# Substitutions at the interface between a nanobody and a blue copper domain

The target is a blue (type 1) copper domain protein from Halomicrobium, modelled with this sequence: MLGTGVLGGCLSDSRDRTIAVGPGHRTVFEPEAVTVPSGATITWVLKSDNHNVVPATVPAGSDWEGTPGRPSITYGSGYSYETTFTISGTYDYFCQPHVDAGMTGSVVVE

The starting binder is a nanobody (VHH) with this sequence: QVQLVESGGGLVQAEGSLRLSCLVSGDVFGIEYLGWYRQAPGKQREFVARIFSFGLLAYADSVRGRFTISKDNSKKTLYLQMGSLQPEDTAVYYCRLLSEDDYWGQGTQVTVSS

Residues are numbered sequentially along each chain, not by an antibody convention. Nothing here is measured in a laboratory: every structure and every effect is a computed prediction.

## The binding site

The site on the target combines strand residues, including V54, A56, T57 and F94, with loop residues such as V58, R70, P71, S72 and Q96, and with V99 in a helix. Much of this surface is nonpolar, but the loop from R70 to S72 offers a positive charge and hydrogen-bonding groups.

In the starting design, binder E32 and Y33, in the first complementarity-determining region (CDR1), meet that loop. Binder F52, F54 and L56 in CDR2 gather around target F94. Further along CDR2, A58 rests on target A56 and Y59 makes a backbone hydrogen bond to target T57, while framework residue F47 lies against target V58.

Each variant is made from, and compared with, the best design so far, called the parent sequence. All substitutions are in the binder.

## CDR2 aromatics and the CDR1 glutamate

The first variant, F52L+F54Y, alters two CDR2 phenylalanines. Binder F52 lies against target V54 and F94, and binder F54 against target F94, Q96 and V99. The pair pushes predicted binding downward. The variant has no reliable modelled placement, so its contacts cannot be described. Losing the ring at position 52 or adding a hydroxyl at 54 could each disturb a largely nonpolar patch, and this variant does not separate the two.

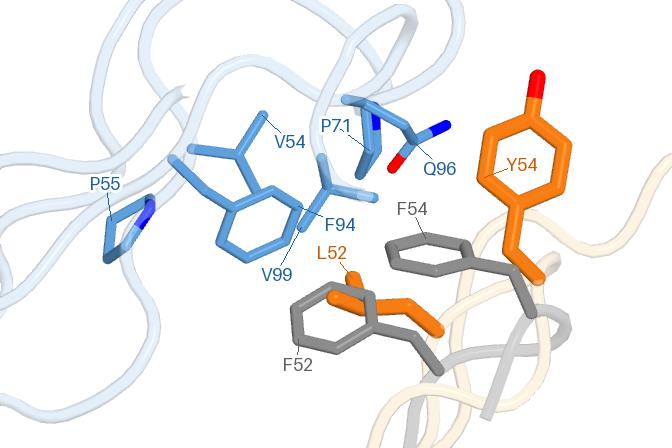
Close-up of F52L+F54Y, with old side chains in gray, new ones in orange, and target residues including V54, F94, Q96 and V99 in blue. Throughout, dashed lines are the polar contacts of just the one model drawn; the discussion ignores those that don't recur across predictions.

E32S shortens a CDR1 glutamate that lies along target R70, P71 and S72, forms a salt bridge with R70, and hydrogen-bonds to both the backbone and side chain of S72. Compared with the parent sequence, it produces looser predicted binding. No dependable arrangement of the complex emerges. Serine is neutral and short, so it cannot keep the salt bridge and probably cannot reach the same hydrogen-bond partners.

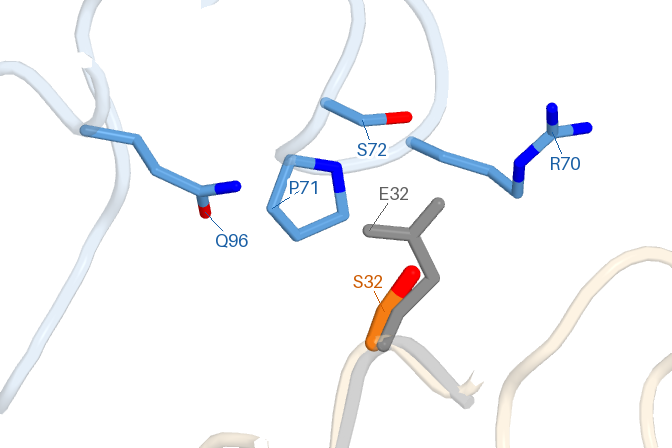
E32S laid onto the parent's pose, beside target R70, P71, S72 and Q96.

E32Q replaces the same glutamate, the salt-bridge partner of target R70, with its amide counterpart. This variant is predicted to bind less avidly than the parent sequence, and its placement is also uncertain. Glutamine preserves the length and much of the hydrogen-bonding capacity of glutamate, which suggests that the charged carboxylate itself is what suits this target loop.

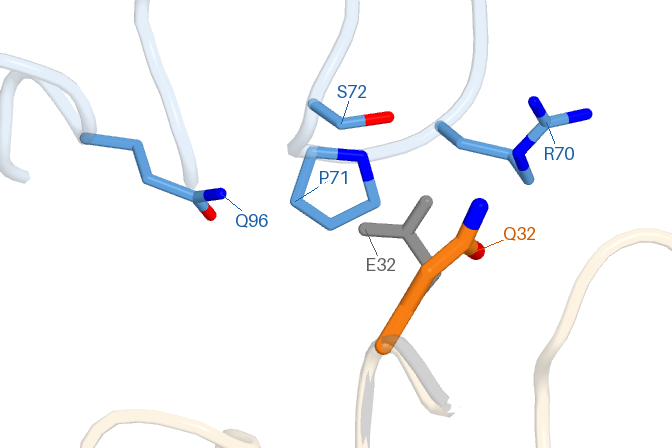
E32Q superimposed on the parent's pose, with target R70, P71, S72 and Q96.

## CDR2 and the CDR3 margin

F54V+S99A reduces the size of two side chains: binder F54, which contacts target F94, Q96 and V99, and binder S99 in CDR3, which only grazes target R70. Together they push predicted binding sharply upward, and the variant becomes the parent sequence.

The new valine keeps contact with target Q96 and V99 but no longer reaches F94, while the alanine still just brushes target R70. Elsewhere, binder R50 gains a hydrogen bond to the backbone of target A56, and binder F52 now touches that residue too. A smaller side chain at position 54 may let CDR2 settle closer to the target strand, although neither substitution is tested alone.

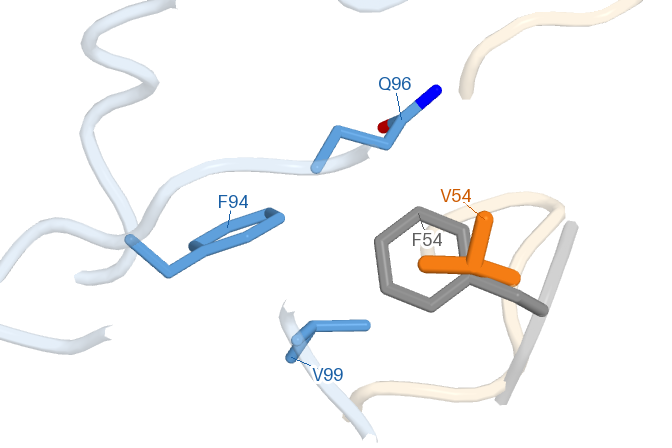
The F54V substitution beside target F94, Q96 and V99.

L98Q puts a polar amide in place of a CDR3 leucine that makes marginal contact with target P71. Relative to the new parent sequence, it produces looser modelled binding. The glutamine lightly touches target R70 instead, and binder Q44 gains a contact with target G61. These small shifts do not explain the loss.

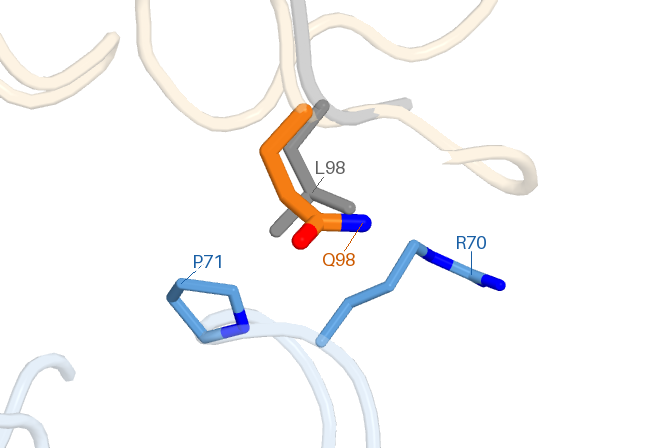
L98Q shown with target R70 and P71.

## Around target F94 and R70

E32L+F52Y changes both CDR1 and CDR2. Binder E32 holds the target loop from R70 to S72 through its salt bridge and hydrogen bonds, and binder F52 sits against target V54, A56 and F94. The variant is expected to bind far less avidly than the parent sequence. Its position on the target is unresolved. Leucine cannot make the polar bonds of glutamate, a likely cost given the earlier substitutions there, but the share due to the tyrosine hydroxyl is unknown.

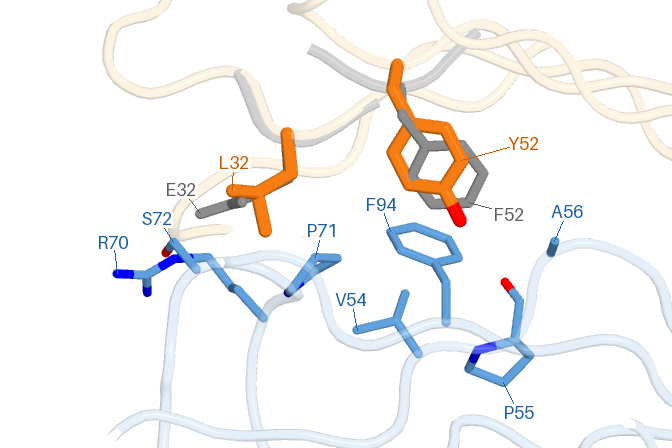
E32L+F52Y laid onto the parent's pose, among target residues including V54, A56, R70, S72 and F94.

F52R exchanges the ring that contacts target V54, A56 and F94 for a long, positively charged side chain. It drives computed binding steeply downward, and no trustworthy bound geometry results. These three target side chains offer nothing to pair with a charge, so burying arginine among them would probably strip away its water without compensation.

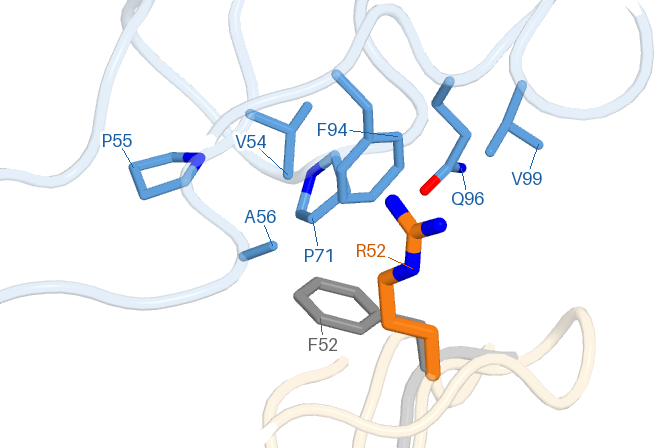
F52R overlaid on the parent's pose, with target V54, A56, F94 and their neighbours.

F52I offers the same target residues, V54, A56 and F94, a branched aliphatic side chain in place of the ring. Compared with the parent sequence, it produces much looser predicted binding. The binder cannot be placed with confidence. Since isoleucine is strongly hydrophobic, nonpolar character alone seems insufficient here, and the size or flatness of phenylalanine may matter as well.

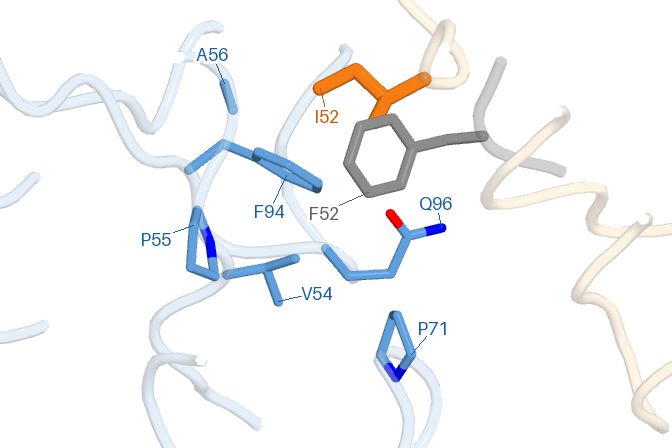
F52I beside target residues including V54, A56, P71 and F94.

L56N+A99Y replaces a CDR2 leucine that rests on target F94 and enlarges the CDR3 alanine that skims target R70. This variant is predicted to bind much less avidly than the parent sequence, and it yields no reliable contacts. Asparagine may be a poor partner for the target's aromatic ring, or tyrosine may crowd the edge of the interface. Either or both could be responsible.

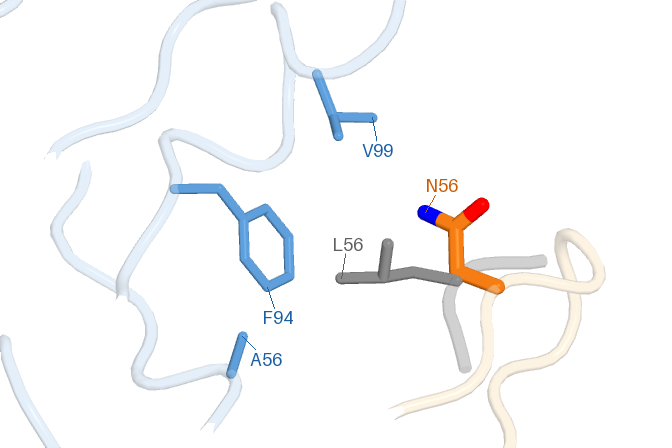
The L56N substitution laid onto the parent's pose, with target A56, F94 and V99.

F52S trades the phenyl ring lying on target V54, A56 and F94 for a small hydroxyl group. It pushes expected binding far downward and leaves the complex poorly defined. Serine presumably fills little of the space that the ring occupies, and it presents a polar group to nonpolar neighbours.

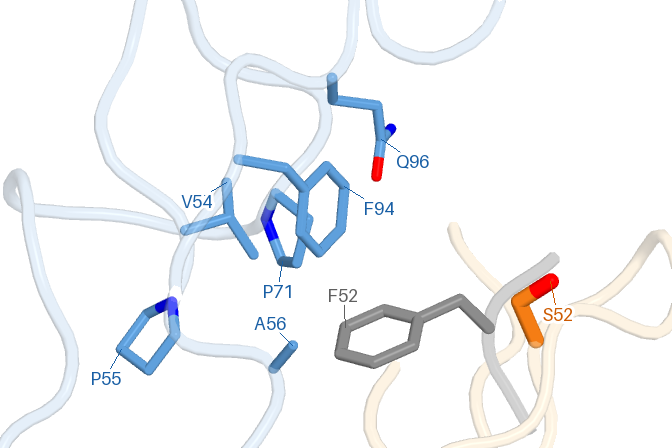
F52S superimposed on the parent's pose, near target V54, P55, A56 and F94.

F52L, seen earlier as half of a pair, now alters the contact with target V54, A56 and F94 by itself. Set against the parent sequence, it produces much looser computed binding, again without a dependable placement. Leucine branches differently from isoleucine but does not replace the ring either. With charged, small polar and aliphatic residues all disfavoured, the simplest inference is that this patch needs a broad aromatic face.

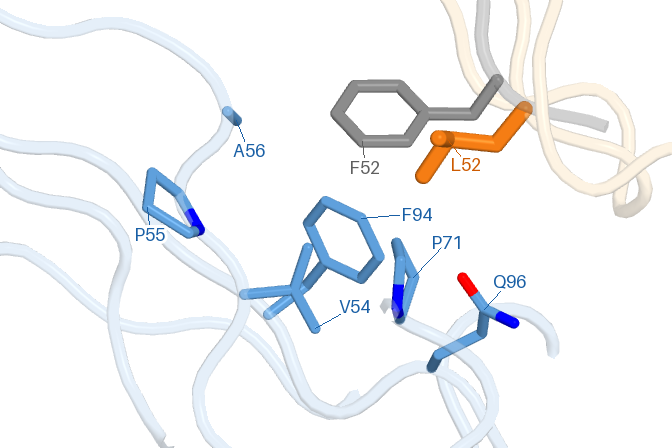
F52L with target V54, A56, F94 and surrounding residues.

## Binder positions 54, 57 and 98

V54F+L57K restores the original phenylalanine at binder position 54, where valine touches target Q96 and V99, and puts a charge at binder L57, which has no consistent target contact. The variant is expected to bind less avidly than the parent sequence.

The phenylalanine reaches target F94 again, while the lysine finds no stable partner on the target. Binder R50 loses its hydrogen bonds to the backbone of target P55 and A56, and binder F47 loses contact with target T57. This fits the idea that bulk at position 54 holds CDR2 away from the strand, although the lysine may also contribute. A side chain can gain a contact while the interface as a whole loses others.

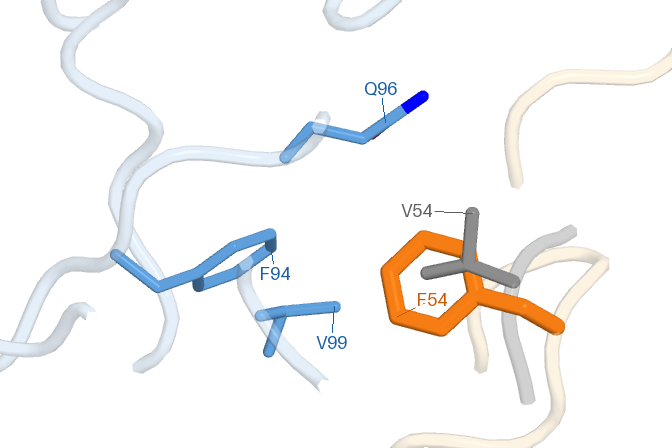
The V54F substitution next to target F94, Q96 and V99.

L57I swaps that same CDR2 leucine, which has no persistent contact with the target, for its isomer. It pushes predicted binding upward and is carried into the parent sequence. The isoleucine makes no steady target contact either, but its neighbour, binder L56, now reaches target V99. The effect is probably indirect: isoleucine branches closer to the backbone and may favour a local conformation that presents L56 better.

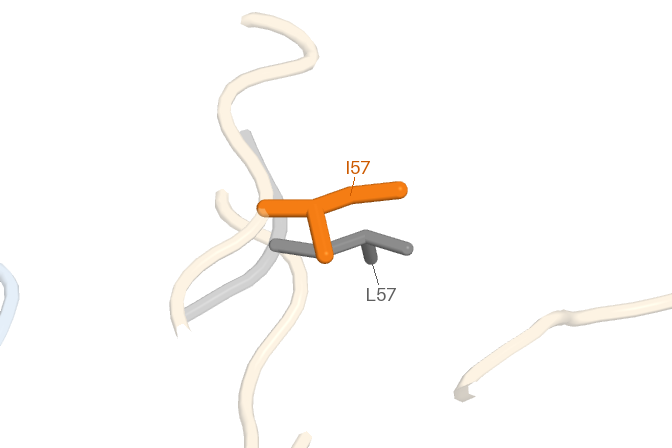
Close-up of L57I, with no target residue near enough to be drawn.

V54N+L98M changes the binder valine that contacts target Q96 and V99, along with the CDR3 leucine that grazes target P71. The variant is predicted to bind far less avidly than the parent sequence.

The asparagine hydrogen-bonds to target Q96 in place of the valine's packing, and the methionine lightly touches target R70 and P71. Binder E32 and F52 gain contacts with target S72 and P71, respectively, and binder F47 shifts from target T57 to V58. However, binder R50 loses its hydrogen bond to the target P55 backbone, and binder L56 parts from target V99. The new hydrogen bond may not repay the lost nonpolar packing, but the effect of L98M cannot be separated out.

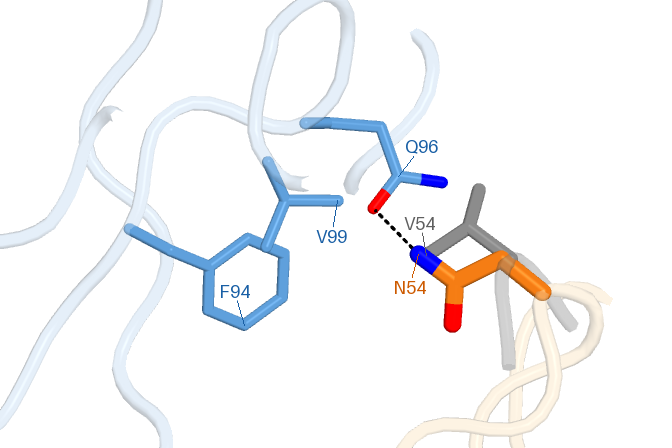
The V54N substitution with target F94, Q96 and V99.

## CDR1 and target P71

Y33L replaces a CDR1 tyrosine that, in the current parent sequence, only brushes target P71. It produces much tighter predicted binding, and the variant becomes the parent sequence. The leucine itself has no consistent target contact. Instead, binder E32 gains packing against target S72 and binder F52 reaches target P71, while binder L56 loses target V99.

Removing the bulky tyrosine may let nearby side chains close around the target loop. The same contact shifts appear in the disfavoured V54N+L98M variant, however, so they are at most a partial explanation.

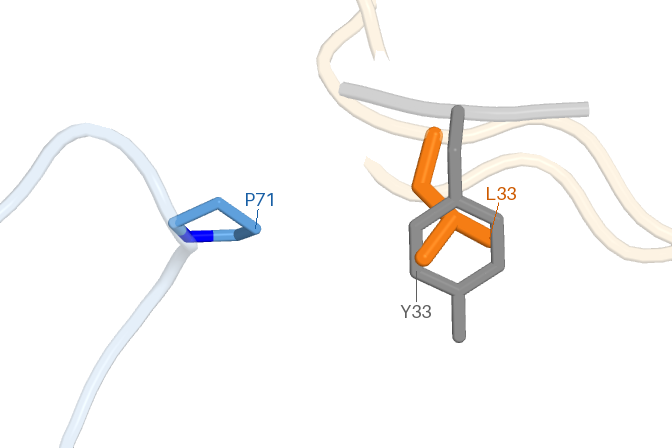
Y33L shown with target P71.

E32W places a large aromatic group where glutamate lies along target R70, P71 and S72, with its salt bridge to R70 and hydrogen bonds to S72. It pushes modelled binding steeply downward. The binder adopts a different pose, with the tryptophan against target P71, F94 and Q96. This new packing apparently fails to make up for the polar bonds of the carboxylate, in keeping with the other substitutions at this position.

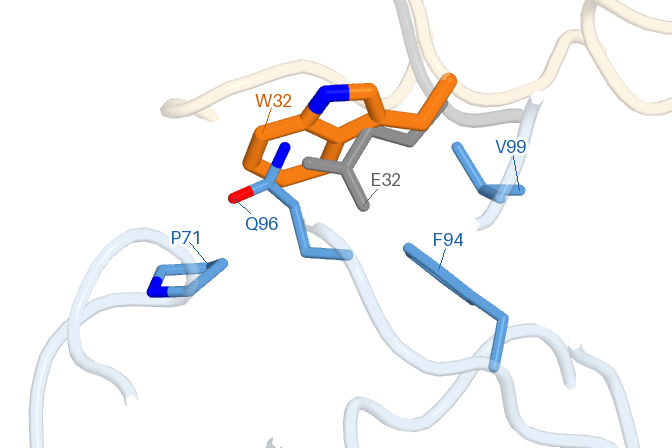
E32W with the parent binder laid onto the new pose, beside target P71, F94, Q96 and V99.

## The interface as a whole

The best design carries Y33L+F54V+L57I+S99A. It is predicted to bind far better than the starting design, and its interface is modelled with confidence.

Its sequence is: QVQLVESGGGLVQAEGSLRLSCLVSGDVFGIELLGWYRQAPGKQREFVARIFSVGLIAYADSVRGRFTISKDNSKKTLYLQMGSLQPEDTAVYYCRLLAEDDYWGQGTQVTVSS

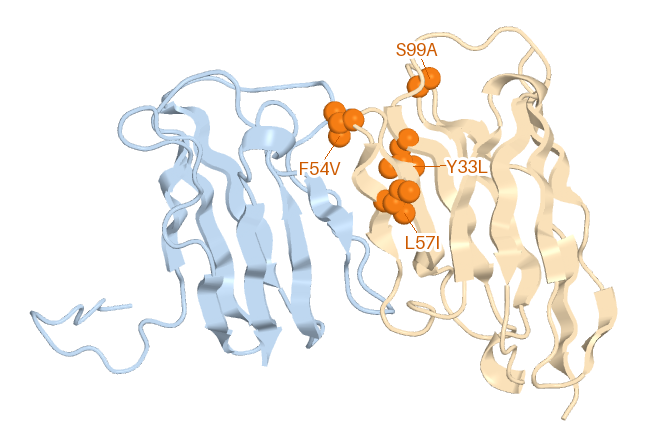
The whole final complex, with the target in pale blue, the binder in pale orange and the side chains that differ from the start as orange spheres.

The predictions favour a binder with two main anchors. Glutamate at position 32 pairs with target R70 and hydrogen-bonds to S72, and phenylalanine at position 52 covers target V54, A56, P71 and F94. In support, binder R50 hydrogen-bonds to the backbone of target P55 and A56, while binder F47, L56 and A58 rest on target T57, F94 and A56, respectively.

Around these anchors, the predictions favour modest nonpolar side chains: leucine at 33 and isoleucine at 57, both apparently acting indirectly, and valine at 54 together with alanine at 99. They disfavour removing the charge at 32, replacing the ring at 52 with an aliphatic, polar or charged group, and placing glutamine at 98. Aromatic or polar residues at 54, asparagine at 56, lysine at 57, methionine at 98 and tyrosine at 52 or 99 also look best avoided, though that evidence comes only from paired substitutions.